Q: The target is a YodC family protein from Pseudomonadota, or possibly one domain of it: MSKSSTVRKALFKIGDSVYLKSGGPEMSVYEIHEYGGSFTGTYTCQWFAGKKLEKGHFAEESLTDTNPKP
The starting binder is an antibody Fv: VH: EVQLVESGGGLVKPGGSLRLSCAASGFDFSFDSMHWVRQTPEKRLEWVATIEGKGGKTYFPDSVKGRFTISRDNAKNSLYLQMNSLRAEDTAVYYCARALRLMGESSNDFMVVWGQGTTVTVSS VL: DIVMTQTPLSLSVTPGQPASISCKSSQRFENEEESKAVNWYLQKPGQSPQLLIYYLSTRLSGVPDRFSGSGSGTDFTLKISRVEAEDVGVYYCMQNLQGTPTFGGGTKVEIK

Backbone model:
Amino acid sequence: MSKSSTVRKALFKIGDSVYLKSGGPEMSVYEIHEYGGSFTGTYTCQWFAGKKLEKGHFAEESLTDTNPKP
Amino acid sequence: EVQLVESGGGLVKPGGSLRLSCAASGFDFSFDSMHWVRQTPEKRLEWVATIEGKGGKTYFPDSVKGRFTISRDNAKNSLYLQMNSLRAEDTAVYYCARALRLMGESSNDFMVVWGQGTTVTVSS
Amino acid sequence: DIVMTQTPLSLSVTPGQPASISCKSSQRFENEEESKAVNWYLQKPGQSPQLLIYYLSTRLSGVPDRFSGSGSGTDFTLKISRVEAEDVGVYYCMQNLQGTPTFGGGTKVEIK
């Protein structure tokens, strides 16, 4: 048990729409990464590149739920 | 929750073979690269195999190349390590590990989840 | 292969005191991107290794902020600002530059 840090909770839920803060397509949260029942700080997200479904792993800090290029 | 469970370890004589299994659950197994890492009796950690998710390419250190084969069955969420021509120095606890690489951050991966390990003993 | 040399082999630390673990590579990591190939793992007694720090300095969520990683070139360091009883175990650095992971020899941390 870590006595010097609080348990970090994921900001996004599976199915949420997210974007890279630097721009890019709308993505959907596919997996929230956990270890020992605790959020690890990363996600798997998926998106369409044309008609192809793509997946990738992302740090929470790189994601936003607001389209940075509306 | 992500889980990795190794099995198939045991006692084998030099020159023998073993096949290790790693049952994965809680993530999209087919997407991620997976590693096998062993821990010697001296507690050193040694990487022994990688299989990529996309494309299925495999990689090995020289110490096991030609003797070990790594494979995955994505339909069964299972990772395998076939070990042939075993030697005493292959005695170790063998772990499977899930690797992640964060897009936009680095091309390097890290081993985020490890299994509990399965023990292989190679002895006369 | 890139050799990672860890020192010290063991540490006996009074609770609440800092600890520092060094990992020195046989090959220079030329820039910040290459240095992100360095990770740190902890193996607590009777457990599997667990990730603490990836990409040189990023703590996995849930890892206390008393752990910090840093380094450049050939010299990499894990610091624990105030060691607690739960920090006992063996610490390993790892690099995976060029996709060929190698681990340091480990540093055993104990409470005295």
Where do the two meet?

A: Mainly on the target's strands around E31 and K55 to A59, and at loop residues such as Y35 and T40. Binder residues carry a VH or VL label, unlabelled residues are the target's, and numbering is sequential along each chain. All structures and effects on binding here are computed predictions, not measurements.

Q: Each design is compared with the template, the best so far. Does binding survive VH D32L+R98S intact?

A: No, it is predicted to weaken sharply. In the template, VH D32 hydrogen-bonds to target H57 and VH R98 forms a salt bridge with E31. The variant cannot be placed reliably. Losing those polar partners is a plausible cause, but the two edits cannot be separated.

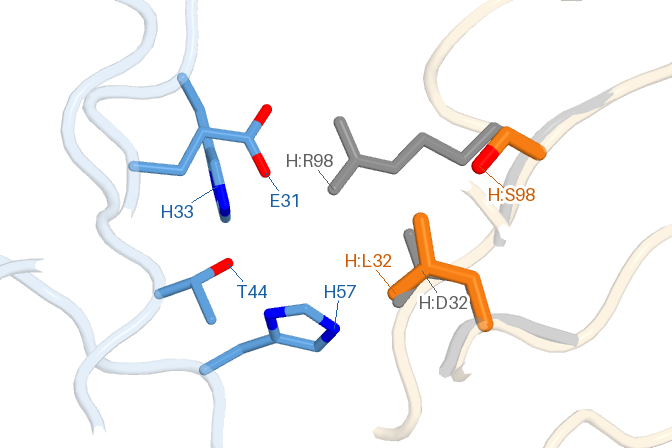
VH D32L+R98S is overlaid on the template's pose near target E31, H33, T44 and H57, with old side chains gray, new ones orange and target residues blue. These views use one predicted model apiece and draw its polar contacts as dashes; only those that persist from model to model count as bonds in the text.

Q: What happens to affinity with VH F31N + VH L100H + VL L60K?

A: Predicted affinity falls steeply, and the pose becomes uncertain. VH F31 normally lies against K55, G56 and H57, VH L100 against H33 and H57, and VL L60 against T40. Making all three polar probably sacrifices hydrophobic packing.

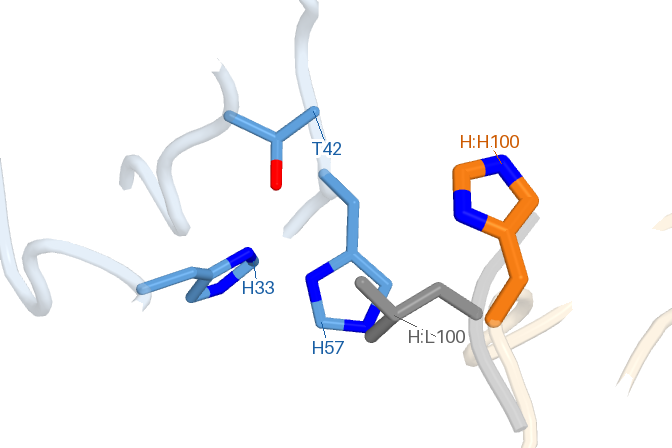
VH L100H is overlaid on the template's pose beside target H33, T42 and H57.

Q: If VL E32D were built, would it beat the template?

A: Probably not; they are predicted to be even. Neither acid holds a contact with the target from this CDR-L1 position.

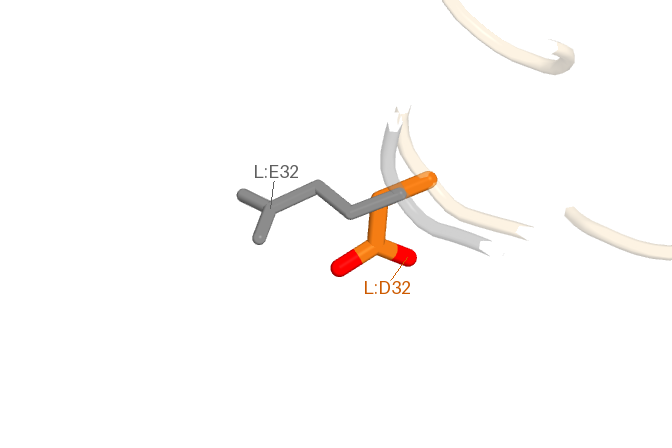
VL E32D is shown with no target residue close enough to draw.

Q: Does VH L102F make a better or a worse binder?

A: A worse one, by prediction. This CDR-H3 leucine nestles among T42, H57, F58 and A59. Phenylalanine yields no dependable pose, suggesting that a rigid, larger ring fits that spot poorly.

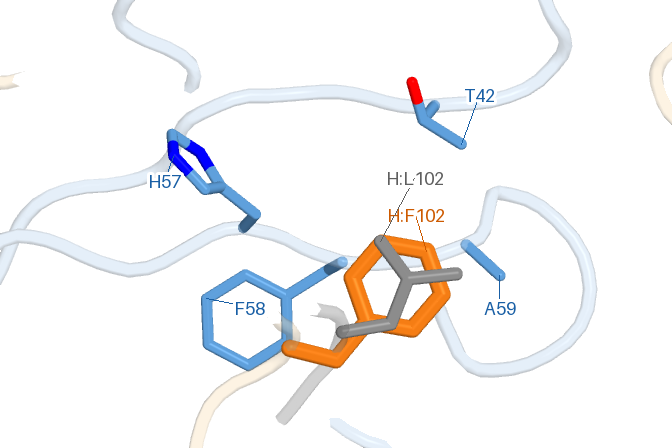
VH L102F is shown with target T42, H57, F58 and A59.

Q: Is VH D28Y+K54W+E105V an upgrade?

A: No, it is a predicted downgrade, with no settled pose. In the template, VH D28 touches Y30 and pairs with K55, VH K54 sits near the similarly charged K52, and VH E105 grazes A59 and S62. Losing the salt bridge may outweigh any relief of repulsion, though no edit is isolated.

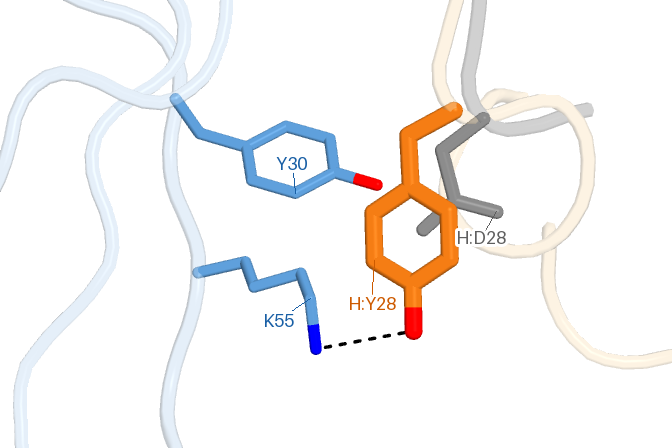
VH D28Y is shown with target Y30 and K55.

Q: Does binding survive VH E105L?

A: Yes, it is predicted to stay intact. Leucine, like glutamate, only brushes A59 and S62, so the charge seems dispensable.

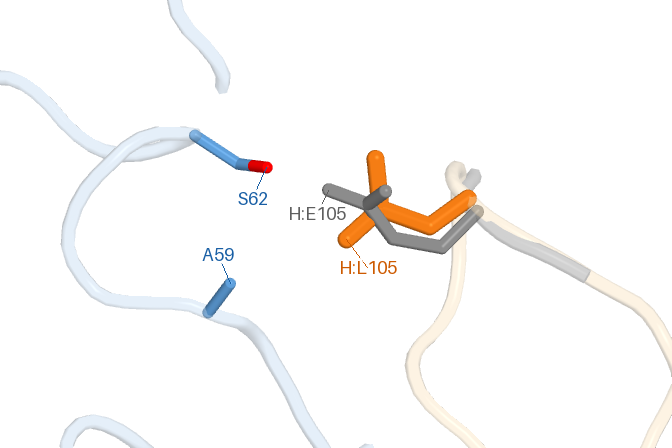
VH E105L is shown with target A59 and S62.

Q: What does VH L102Y+M103H+V112M do to affinity?

A: Computed affinity drops heavily, leaving no trustworthy pose. Besides the packed VH L102, this replaces VH M103, which rests on W47, G56 and F58 and shares a backbone hydrogen bond with H57. VH V112 only skims Y35. Polar rings at the two packed positions are the likelier cause.

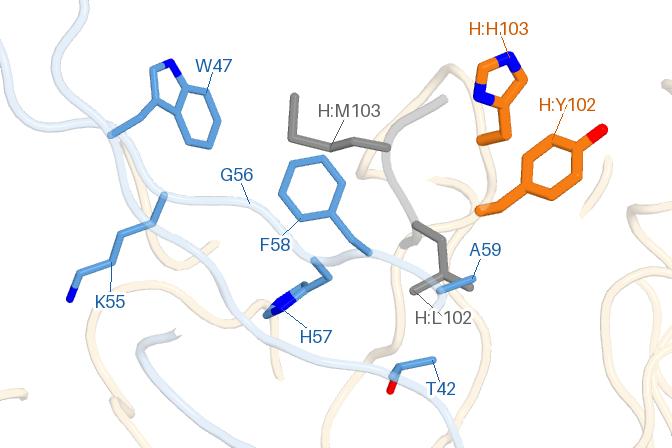
VH L102Y+M103H is overlaid on the template's pose near target T42, W47 and K55 to A59.

Q: Would VH D28L + VH L102Y + VL S61Q outdo the template?

A: Probably not; it is predicted to fall far short. VL S61 contacts R8 and T40 and hydrogen-bonds to the backbone of F39 and T40. It changes along with the VH D28 charge and the VH L102 shape, and without a reliable pose the blame cannot be divided.

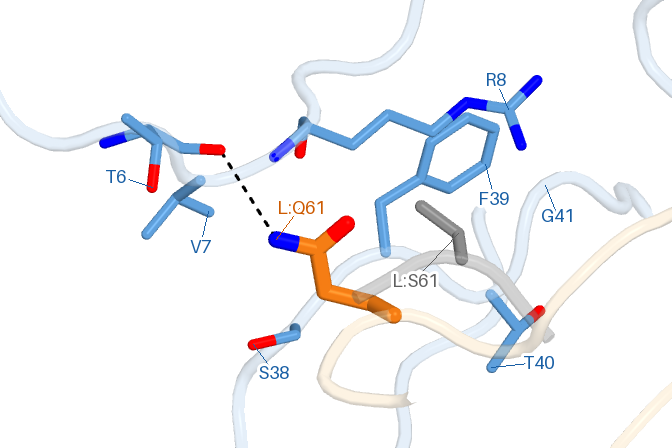
VL S61Q is shown with target T6 to R8 and S38 to G41.

Q: Is the binder better or worse with VH G26E+D28M+F31Y?

A: Neither; predicted binding stays comparable. VH E26 loses a faint contact with E31, VH M28 gives up the salt bridge and merely grazes Y30, and VH Y31 packs against K55 alone. A new hydrogen bond from VH E1 to the G37 backbone may compensate.

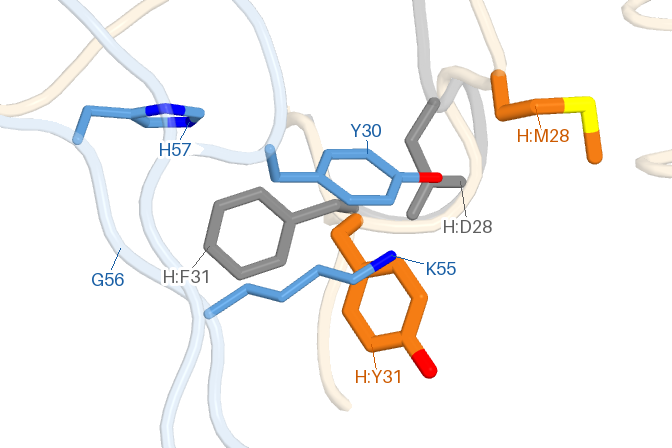
VH D28M+F31Y is shown with target Y30, K55, G56 and H57.

Q: Is VH F27Y+V113D a step up?

A: No, it is a predicted step down, with an uncertain pose. VH F27 hardly reaches E31, whereas VH V113 leans on Y35. An aspartate would probably be a poor partner for that aromatic ring, although either edit could contribute.

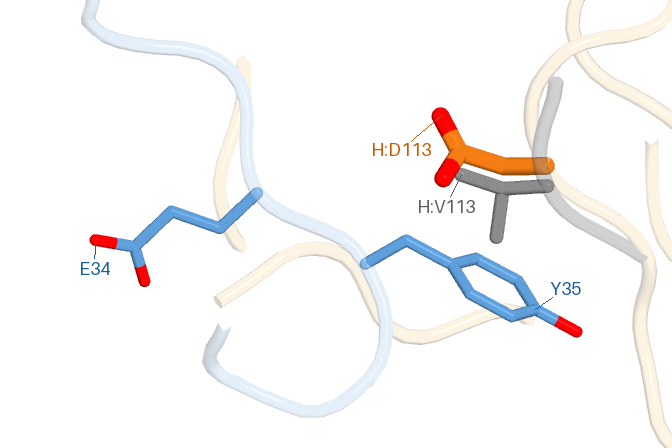
VH V113D is shown with target E34 and Y35.

Q: Does binding survive VL S61G?

A: Yes, and it is predicted to improve, so this becomes the template. Glycine gives up serine's packing and its bond to F39 but keeps the backbone hydrogen bond with T40, while VL Q50 gains contact with Y35. A smaller, more flexible residue may let CDR-L2 settle more comfortably.

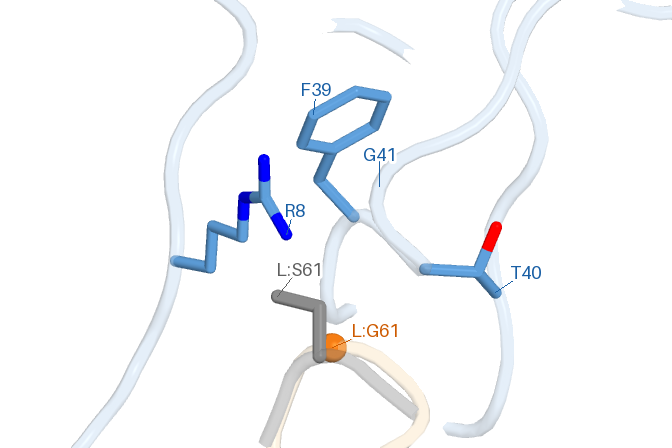
VL S61G is shown with target R8, F39, T40 and G41.

Q: What happens to affinity when VH D28T is introduced?

A: Predicted affinity holds steady. Threonine trades the K55 salt bridge and Y30 packing for a hydrogen bond to Y30, and VL E86 gains one to S4. That salt bridge appears replaceable.

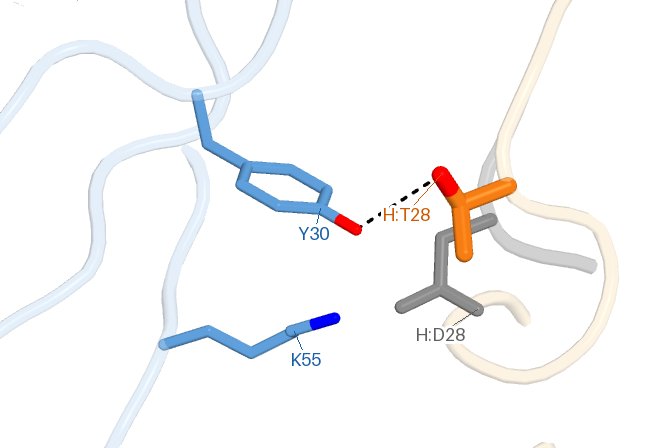
VH D28T is shown with target Y30 and K55.

Q: Would VH M34I + VL E34D + VL L60I beat the template?

A: Most likely, yes; predicted binding improves and all three edits carry forward. VL I60 rests on T40 as leucine does, and the other two positions have no lasting target contact before or after. VH V113 regains packing with Y35, while VH D28 loses its salt bridge. These contacts do not clearly explain the gain.

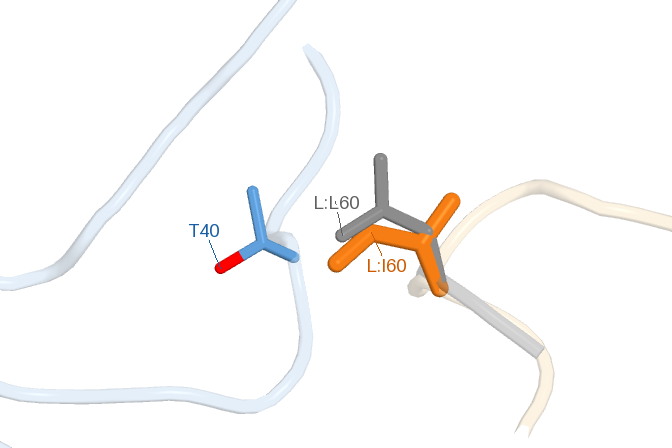
VL L60I is shown with target T40.

Q: Does VH R101Y make the binder better or worse?

A: Neither; it is modelled as comparable. Both residues only glance off H57, so this side chain seems to matter little.

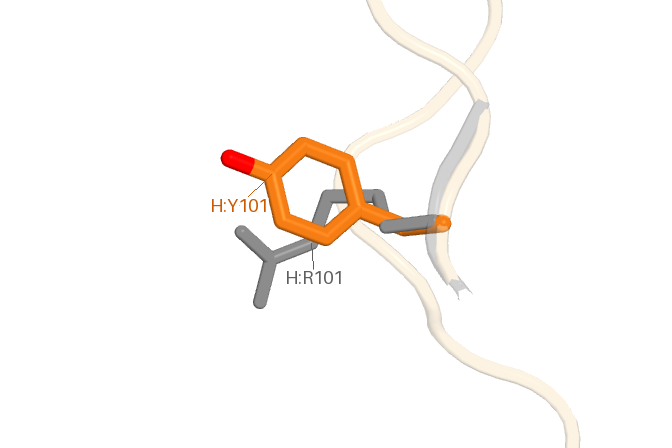
VH R101Y is shown with no target residue close enough to draw.

Q: Is VH L102Y+V113W an upgrade?

A: No, it is a large predicted downgrade. VH Y102 keeps leucine's neighbours, and VH W113 spreads across H33, E34 and Y35, hydrogen-bonding to the E34 backbone. The VH D28 salt bridge returns and VH R101 gains a backbone hydrogen bond to H57, but VH D32 comes near the likewise negative E31. Repulsion or crowding may outweigh the added contacts.

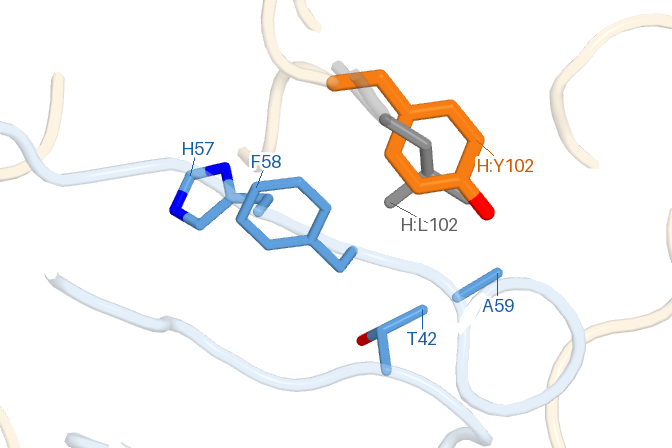
VH L102Y is shown with target T42, H57, F58 and A59.

Q: Does binding survive VH E105L + VL A37S?

A: Yes, and it improves in the prediction, making this the template. VH L105 still just brushes A59 and S62, VL position 37 has no steady target contact either way, and VL Q50 loses Y35. The contacts leave the gain unexplained. VH E105L alone is neutral on the starting template, so VL A37S or the combination may be responsible.

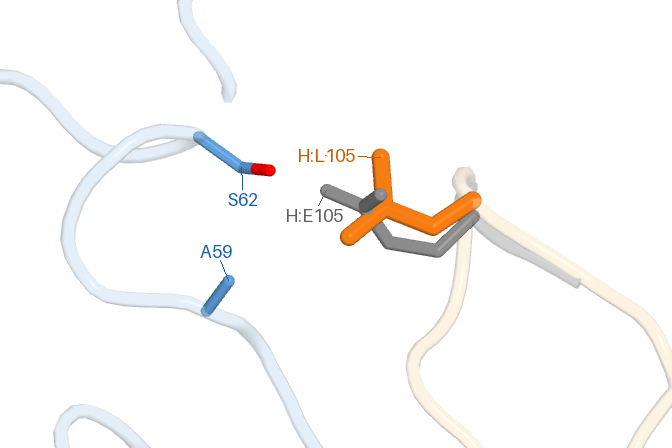
VH E105L is shown beside target A59 and S62.

Q: How does affinity respond to VH F31N+L105N?

A: It is predicted to fall sharply. VH N31 scarcely reaches K55, where phenylalanine covers K55 to H57, and VH N105 loses an already faint contact. The missing ring is the likelier cause: both designs with VH F31N fare far worse, while the one with tyrosine holds level. None changes that position alone, however.

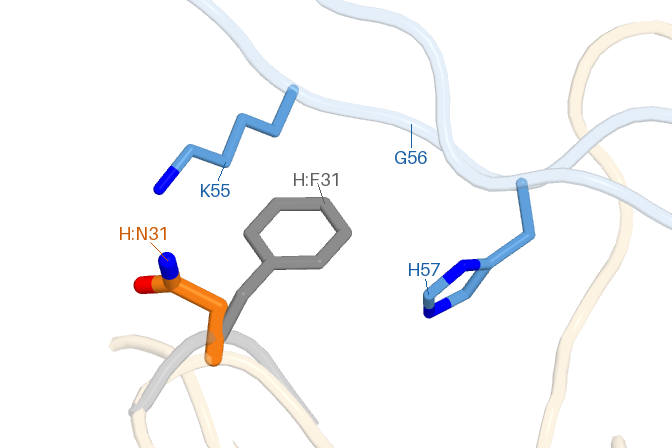
VH F31N is shown with target K55, G56 and H57.

Q: Which design is best overall?

A: The one carrying VH M34I+E105L and VL E34D+A37S+L60I+S61G: VH: EVQLVESGGGLVKPGGSLRLSCAASGFDFSFDSIHWVRQTPEKRLEWVATIEGKGGKTYFPDSVKGRFTISRDNAKNSLYLQMNSLRAEDTAVYYCARALRLMGLSSNDFMVVWGQGTTVTVSS VL: DIVMTQTPLSLSVTPGQPASISCKSSQRFENEEDSKSVNWYLQKPGQSPQLLIYYLSTRIGGVPDRFSGSGSGTDFTLKISRVEAEDVGVYYCMQNLQGTPTFGGGTKVEIK
It is predicted to bind far better than the start. Its confidently modelled interface includes the VH D28 salt bridge to K55 and packing of VH V112 against T40.

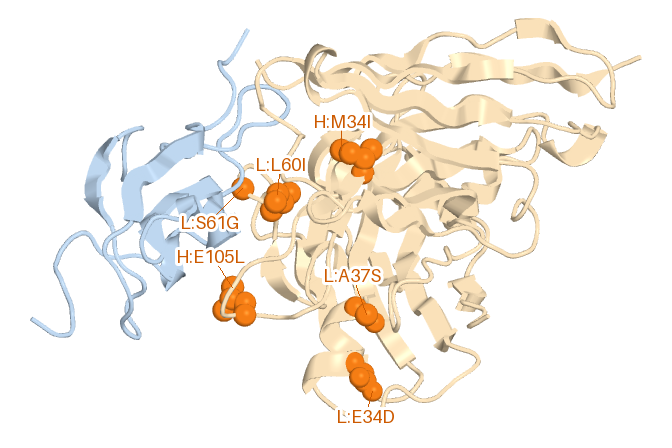
The final complex is shown with the target pale blue, the binder pale orange and side chains that differ from the start as orange spheres.

Q: What does this target want from a binder?

A: The predictions favor hydrophobic cover around the target's K55 to A59 strand: an aromatic at VH 31, leucines at VH 100 and 102, and methionine at VH 103. They favor keeping VH D32 for H57, VH R98 for E31 and the compact VH V113 for Y35. Beside T40, they favor an aliphatic residue at VL 60 and glycine at VL 61. VH 28, 101 and 105 tolerate some change.

They disfavor rings at VH 102, polar replacements for the packing residues, and charge or bulk at VH 113. Among these preferences, only leucine over phenylalanine at VH 102 and glycine over serine at VL 61 rest on single edits; the others are inferred from combinations.